The target is glycine cleavage system protein H from Paraconexibacter: MRGTYIEVDGFTLDPGLLYDPQTHMWVEPRDGGIVRVGFDPLGRETSGDIVSLSFVPVGTVVDRGGSFGDVEAAKLVGPLLSPVAGTVRAHSADALADPGMVNHDPLGAWLVELEPDPGTPPADGLLTGDALPEWFSAEVARFRAKGMIAE

The starting design is a 91-residue minibinder: LPITPEEKEEILREIEELREEADRIVEEFFKNPTKESLEKFERLDKEYLEKKKKLYRRLRPYGDKELTEAMVELPPYVLLQSGDVKKKARQ

Predicted complex (target, then binder):
């Protein structure tokens, strides 16, 4: 199944996903009040090739901006920061077994599923749809000016 | 994983030493920004990243919020400022 992707400054985005401008993680609502999260293309690009992932145990409660795991990559080692406050309900066995799928298809490679905290608007502070081209283009320019991605 | 106060203090001290190292790398380049100093800067940046990775691997089993926050506050690599460095080196 394929989404209706758009291209912004050489990066592919799915305008149906929600994007966190602080973590550069995307959020995808799923049935049952569950969300999936993964790297947006800039988050993936600035890390370099991902070598390993690990996630906190299922059942762990995380705050927005709190850690749901760890990433080790060519240009980055550190915590995976959640775009949503909630409880971890599933790990992507595929992403754990083959981090290369995240390198090649960050939009198709979810990392964990979360159950958002009750009463928290799941889209609060996230961008989607028609807001994406201008926002993401500005982010690409900002990262290039700082040397975080290739020109 | 439990952490002793002594081990936690040691790790926090090492994190601060990495911050000071990152600051020195940038400061030394801006004193004399040349093509030669950019090459040195890039080598030191790679060394900084490796020290950071090693320290993160050491601290992550503890799950300590303060240590994790201190690591996130370090530059991910000194390249965060590299756009300005590259412009200076081209002059």
């Amino acid at each position: 199944m394929r989404g209706t992707y758009i291209e912004v400054d050489g990066f592919t985005l799915d305008p149906g996903l929600l994007y966190d401008p602080q973590t550069h993680m995307w959020v995808e609502p799923r049935d049952g009040g569950i969300v999936r999260v993964g790297f947006d293309p800039l988050g993936r690009e600035t890390s370099g090739d991902i070598v390993s992932l690990s996630f906190v145990p299922v059942g762990t409660v995380v705050d927005r901006g709190g850690s749901f795991g760890d990433v080790e990559a060519a240009k980055l080692v550190g915590p995976l920061l959640s775009p949503v406050a909630g409880t971890v309900r599933a790990h992507s066995a595929d992403a754990l077994a083959d981090p290369g799928m995240v390198n090649h298809d960050p939009l198709g490679a979810w990392l964990v599923e979360l159950e958002p905290d009750p009463g928290t608007p799941p889209a609060d502070g996230l961008l989607t749809g028609d807001a994406l081209p201008e926002w993401f283009s500005a982010e690409v320019a900002r990262f290039r000016a700082k040397g975080m991605i290739a020109e | 994983l439990p952490i002793t106060p002594e081990e936690k203090e040691e790790i926090l001290r090492e994190i601060e030493e990495l911050r000071e190292e990152a600051d020195r790398i940038v400061e030394e380049f801006f004193k004399n920004p040349t093509k030669e100093s950019l090459e040195k800067f890039e080598r030191l940046d790679k060394e900084y990243l490796e020290k950071k990775k090693k320290l993160y691997r050491r601290l992550r089993p503890y799950g300590d919020k303060e240590l994790t926050e201190a690591m996130v506050e370090l530059p991910p690599y000194v390249l965060l400022q590299s756009g300005d460095v590259k412009k200076k080196a081209r002059q």

The site centers on target strand residues D70, E72 and L76 to P79, which offer two acidic side chains, a nonpolar surface and exposed backbone. A74 and K75 form the turn between them, and A145 to M148, where a helix runs into a loop, lie to one side. The binder meets this surface with its second helix (including positions 49 to 60) and its third (including 65 to 90). All structures and effects on binding described here are computed estimates, and none has been tested by experiment.

The first variant combines R60A, P76A and S82T. In the starting design, binder R60 forms a salt bridge with target E72, P76 grazes target K75 and L76, and S82 shares a backbone hydrogen bond with target K146. Following these substitutions, predicted binding is essentially unaltered. The model cannot place this variant reliably, so its contacts are unknown, and the starting design remains the running best.

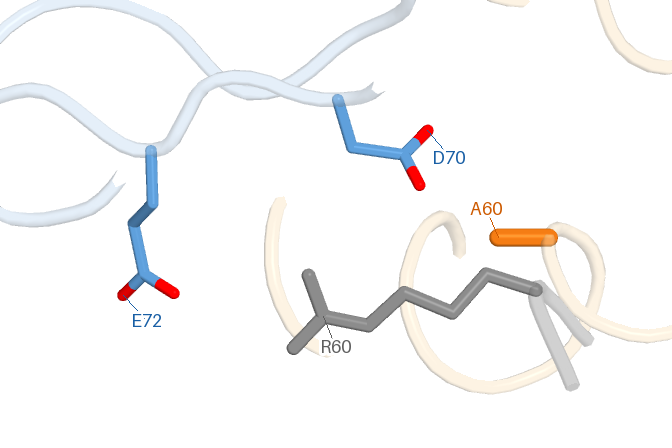
R60A beside target D70 and E72, with the old side chain in gray, the new one in orange and target residues in blue. These views use one predicted model apiece and draw its polar contacts as dashes; a bond that most other predictions lack is treated as absent in the text.

The next variant carries K53R, M71W and P75L. Binder K53 hydrogen-bonds to the backbone of target A73 and A74 and rests on V77, while M71 and P75 have no consistent contact. For this variant, the predicted strength of binding grows greatly, and it becomes the running best. In a shifted pose, R53 keeps the A73 bond and V77 contact, W71 hydrogen-bonds to the target's V77 backbone, and L75 brushes V77. Binder R60, V72 and L79 gain contacts with target D70, L81 and M148 respectively, while Y77 leaves target K75. The tryptophan may anchor the strand edge, and removing a proline may relax the third helix, but their shares cannot be separated.

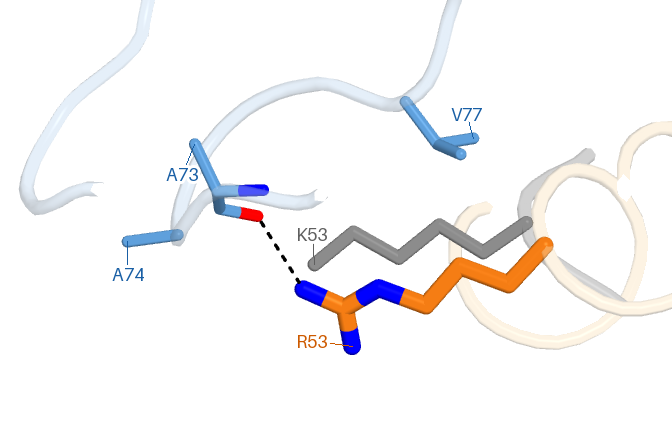
K53R with target A73, A74 and V77.

K52Q, R53K and R60K come next. Binder K52 skims target V77, R53 holds the A73 backbone and V77, and R60 touches D70 while pairing with E72. Applied together, they yield a binder predicted to be about equivalent to the running best, and are not kept. K53 lacks the A73 bond, but Q52 bonds to the target's K75 backbone and K60 forms a salt bridge with D70. The new polar contacts may offset the lost ones.

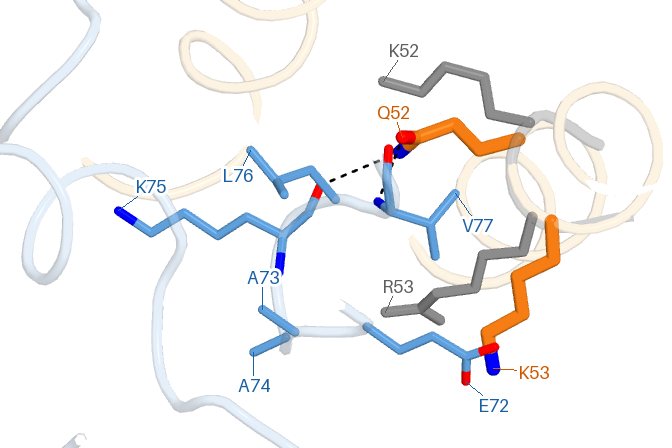
R53K and K52Q with target residues E72 to V77.

R53A and L80F alter the arginine at target A73 and V77 and the leucine lying against target K146. Compared with the running best, the computed binding is far worse. A53 still touches V77 and F80 reaches both K146 and M148, but the pose shifts, the A73 bond is gone and binder W71 loses its bond to the V77 backbone. Alanine cannot donate a side-chain hydrogen bond, which is a plausible cause, though the bulkier F80 may contribute.

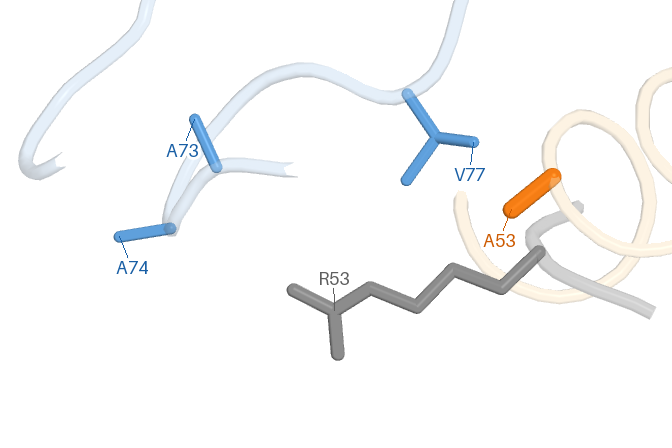
R53A with target A73, A74 and V77.

P76N replaces a third-helix proline that now has no lasting contact with the target. With this substitution, the binder is expected to bind more strongly, and it becomes the running best. N76 makes no consistent contact either, and binder V72 loses touch with target L81, so the contacts do not explain the gain. Restoring a backbone NH may help the helix settle into its bound shape.

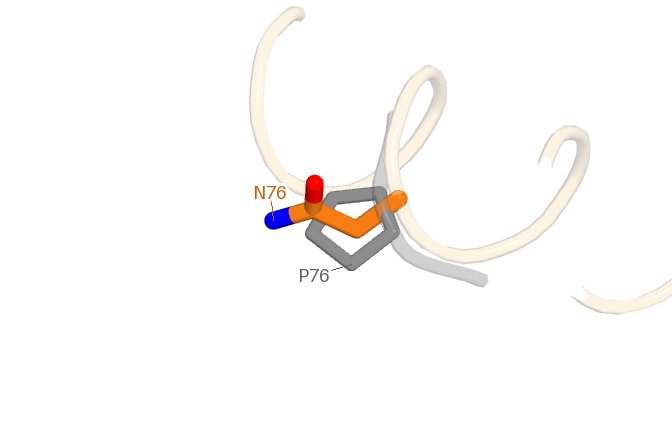
P76N, with no target residue close enough to be drawn.

The following variant has L49F, W71Y and K87E. Binder L49 grazes target A74, while W71 and K87 hydrogen-bond to the backbone of target V77 and A145, respectively. Carrying these substitutions, the binder is predicted to attach with about equal firmness, and the running best stands. F49 covers target K75 to V77, Y71 keeps the V77 bond and touches P79, and E87 pairs with K146. Further contacts form around target A145 to G147, while binder R53 loses its A73 bond and L80 leaves K146. Tyrosine seems able to stand in for tryptophan as an aromatic donor in this combination.

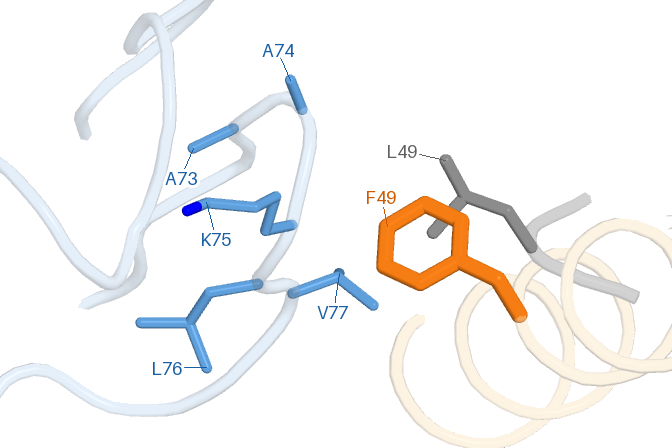
L49F with target residues A73 to V77.

Y56H changes a second-helix tyrosine that hydrogen-bonds to target D70 and lies across D70, V77, G78 and P79. Following this substitution, predicted binding is sharply reduced. H56 retains the hydrogen bond and most of the packing but no longer reaches P79. Because G78 has no side chain, the strand offers a flat shelf that a smaller, more polar ring probably covers less well.

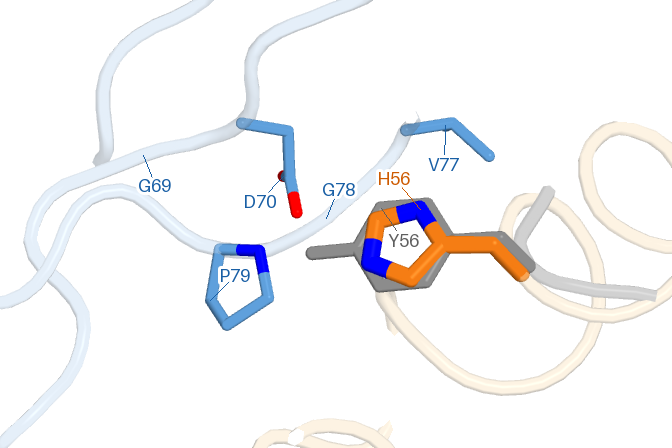
Y56H with target G69, D70, V77, G78 and P79.

R53K is paired next with L75P. Binder R53 bonds to the target's A73 backbone and rests on V77, and L75 lightly touches target L76 to G78. For this variant, the computed strength of binding shrinks greatly. The pose shifts, P75 has no consistent contact, and the bonds to the A73 and V77 backbones both disappear, although binder W71 now lies along target V77 to P79. Since R53K was tolerated in another combination, suspicion falls mainly on the proline, which may distort the helix near W71.

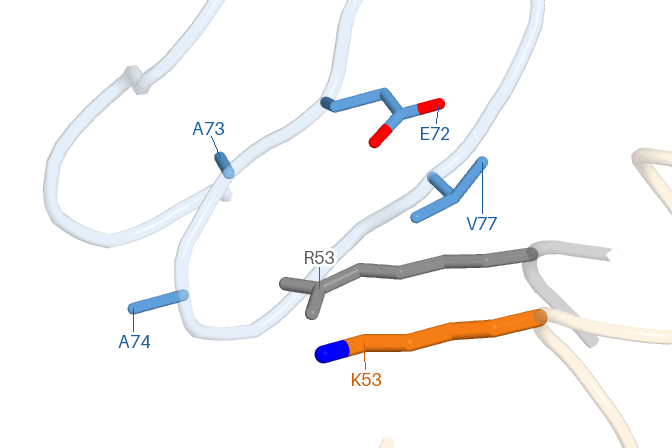
R53K with target E72, A73, A74 and V77.

Another variant joins K52E, Y56H and R90Q. Binder K52 skims target V77, Y56 spans D70 and V77 to P79, and R90 grazes E151. Applied to the running best, these yield a far looser binder in the prediction. E52 settles against V77 and Q90 still grazes E151, while H56 again falls short of P79. Y56H alone produces a large loss, so it is likely enough to explain this one.

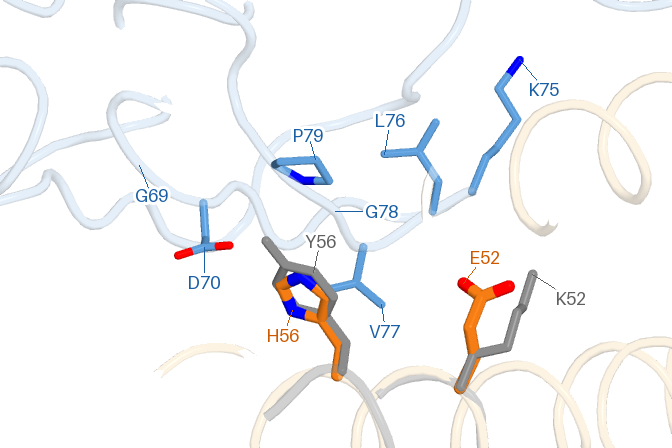
Y56H and K52E with target G69, D70 and K75 to P79.

L49Y and Y56M replace the leucine near target A74 and the tyrosine over D70 and V77 to P79. Against the running best, predicted binding is far worse. No dependable pose emerges, so new contacts cannot be described. Methionine offers neither a flat ring nor a hydroxyl and is the likelier cause, though L49Y is not tested separately.

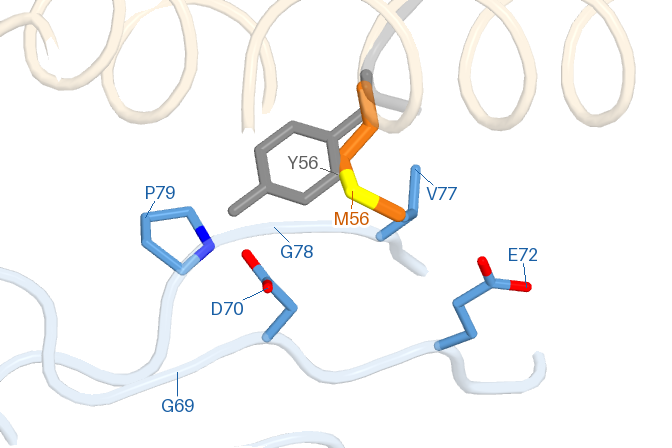
Y56M, laid onto the earlier design's pose, with target G69, D70, E72 and V77 to P79.

Y56F and R90H remove the hydroxyl that bonds to target D70 and the arginine that brushes E151. Edited this way, the binder is expected to bind less strongly. F56 keeps all the tyrosine's packing, including P79, but lacks the hydrogen bond, and H90 makes no consistent contact. The loss is milder than with histidine at 56, suggesting that the six-membered ring does much of the work and the hydroxyl adds to it, though R90H may share the cost.

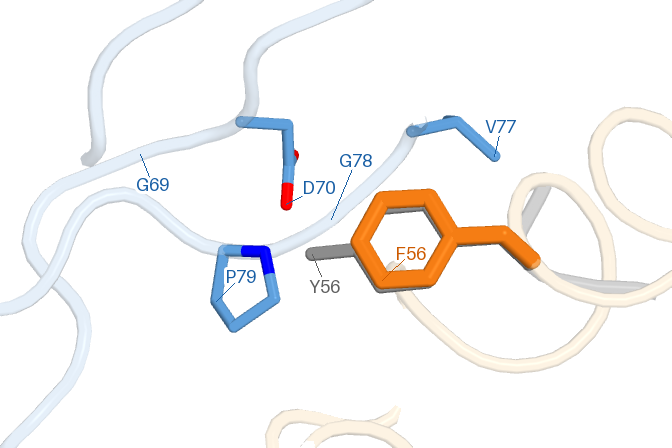
Y56F with target G69, D70, V77, G78 and P79.

R53G removes the side chain that bonds to the target's A73 backbone and rests on V77. Carrying it, the binder is predicted to attach far less firmly. G53 retains only a faint contact with V77. Other variants lose the A73 bond at no net cost, so lost packing and glycine's tendency to loosen a helix probably matter too.

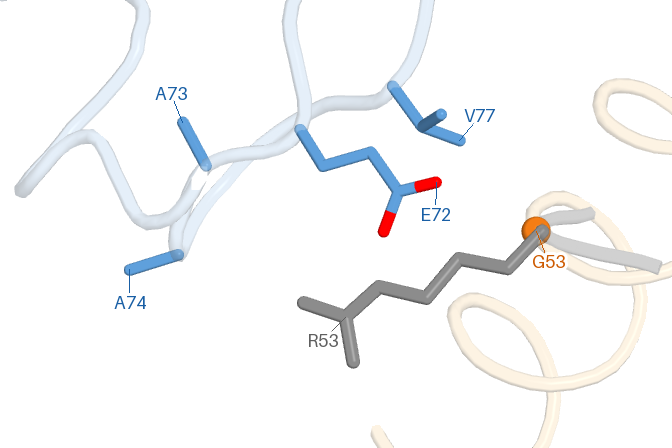
R53G with target E72, A73, A74 and V77.

R60A returns, this time with D84E. In the running best, binder R60 leans on target D70 without a salt bridge, and D84 has no consistent contact. Following these substitutions, predicted binding is enhanced, and the variant becomes the running best. A60 only skims D70, E84 just reaches target K146, and binder V72 regains target L81. Both new residues favor helices more than those they replace, and glutamate may bring its charge nearer K146, but neither substitution can be credited alone.

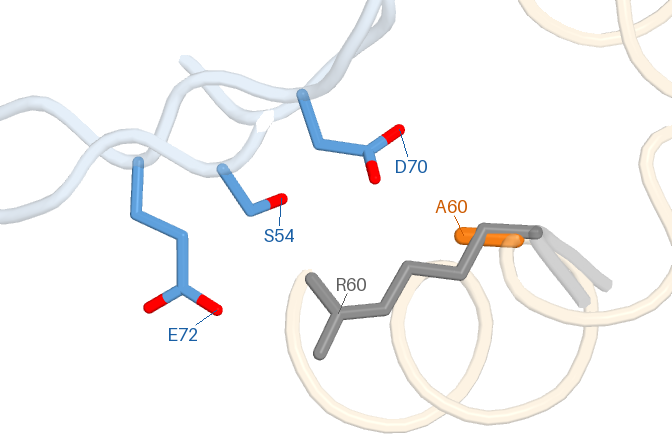
R60A with target S54, D70 and E72.

R53K, L75P and L80F are then combined. Binder R53 holds target A73 and V77, L75 brushes L76 to P79, and L80 lies against K146. For this variant, the predicted strength of binding falls steeply. The pose shifts, K53 keeps only V77, P75 loses contact and F80 merely grazes target K146 to M148. This echoes the earlier R53K and L75P pair, again consistent with proline disturbing the third helix.

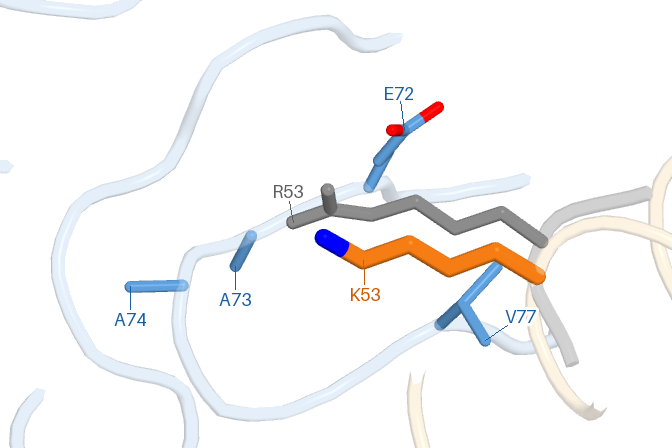
R53K with target E72, A73, A74 and V77.

R57Y and E84D change the arginine that forms a salt bridge with target E72 and the glutamate near target K146. Together they yield a looser binder in the model. Y57 hydrogen-bonds to E72 and touches D70 and V77, while D84 still grazes K146. Binder R53 trades its A73 bond for a salt bridge with E72, and binder K65 loses its salt bridge with target D63. A neutral ring may suit this acidic patch less than arginine does, although undoing D84E could also account for the loss.

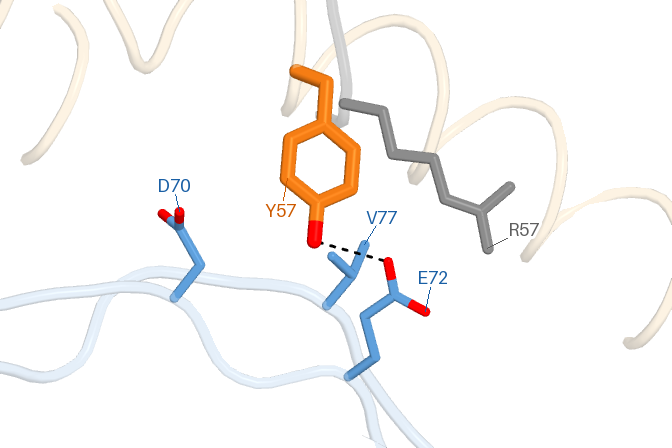
R57Y with target D70, E72 and V77.

The next set is Y56R, L75I and L80M. Binder Y56 spans target D70 and V77 to P79, L75 skims the same strand, and L80 rests on K146. Relative to the running best, computed binding is far worse. The model finds no reliable placement, leaving the cause uncertain. Arginine could in principle pair with D70, but it is probably a poor substitute for a ring on the nonpolar shelf.

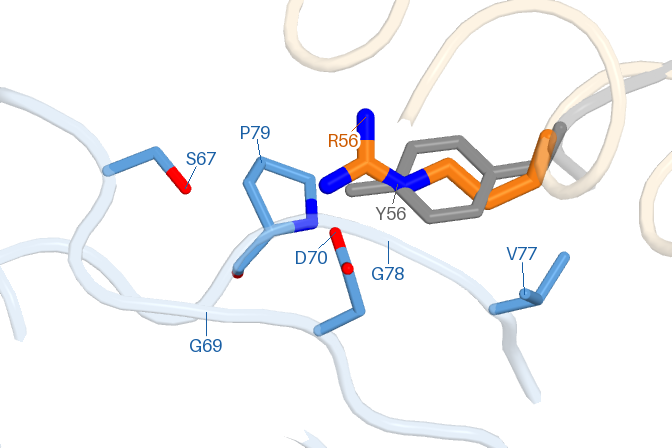
Y56R, laid onto the earlier design's pose, with target S67, G69, D70 and V77 to P79.

L79Q and S82T alter a binder leucine that rests on target T46 and a serine that now lacks any consistent contact. With both, the binder is expected to bind about as strongly, and they are not carried forward. Q79 lies against target M148 instead, and T82 makes no lasting contact. This edge of the interface appears tolerant of a polar side chain.

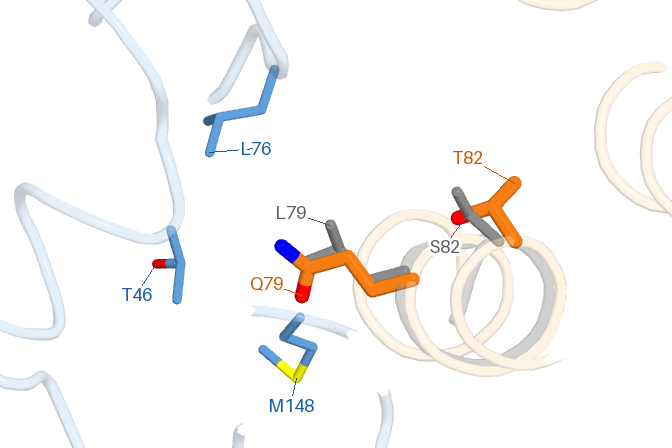
L79Q and S82T with target T46, L76 and M148.

Y56Q and T68Y change two binder residues that touch target P79, the first also bonding to D70. Carrying them, the binder is predicted to attach far less firmly. It adopts a different pose, with Q56 hydrogen-bonding to target T128 and Y68 to the backbone of L126. Losing the ring at 56 while adding bulk at 68 may make the original fit unfavorable.

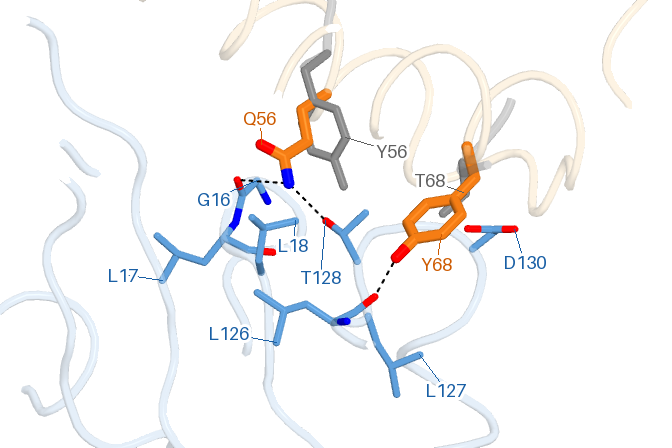
Y56Q and T68Y, with the old binder laid onto the new pose, near target G16 to L18, L126 to T128 and D130.

The best design overall carries K53R, R60A, M71W, P75L, P76N and D84E. It has a confidently modeled interface and is predicted to bind far better than the start: LPITPEEKEEILREIEELREEADRIVEEFFKNPTKESLEKFERLDKEYLEKKRKLYRRLAPYGDKELTEAWVELLNYVLLQSGEVKKKARQ

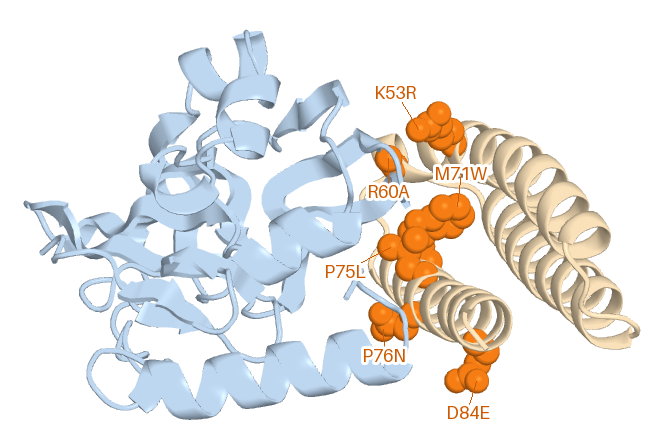
The final complex, with the target in pale blue, the binder in pale orange and side chains that differ from the start as orange spheres.

The predictions favor a binder that covers the target's V77 to P79 strand while satisfying nearby backbone and acidic groups. Binder position 56 has the clearest requirement: tyrosine both spans the shelf and bonds to target D70, and every variant that replaces it is predicted to bind worse. Position 53 suits a long basic side chain that rests on V77, with arginine also reaching the A73 backbone. Position 71 suits an aromatic donor to the V77 backbone, either tryptophan or possibly tyrosine. Arginine at 57 is worth keeping opposite target E72.

Around this core, binder T68 and V72 cover target P79, L49 meets L76, and L80 rests on K146, while K65 pairs with target D63 and K87 bonds to the A145 backbone. The favored design has leucine and asparagine at 75 and 76, alanine at 60 and glutamate at 84, whereas 79 and 82 seem permissive. The predictions argue against prolines at 75 and 76, against glycine or probably alanine at 53, and against assuming that extra contacts at the rim will improve binding.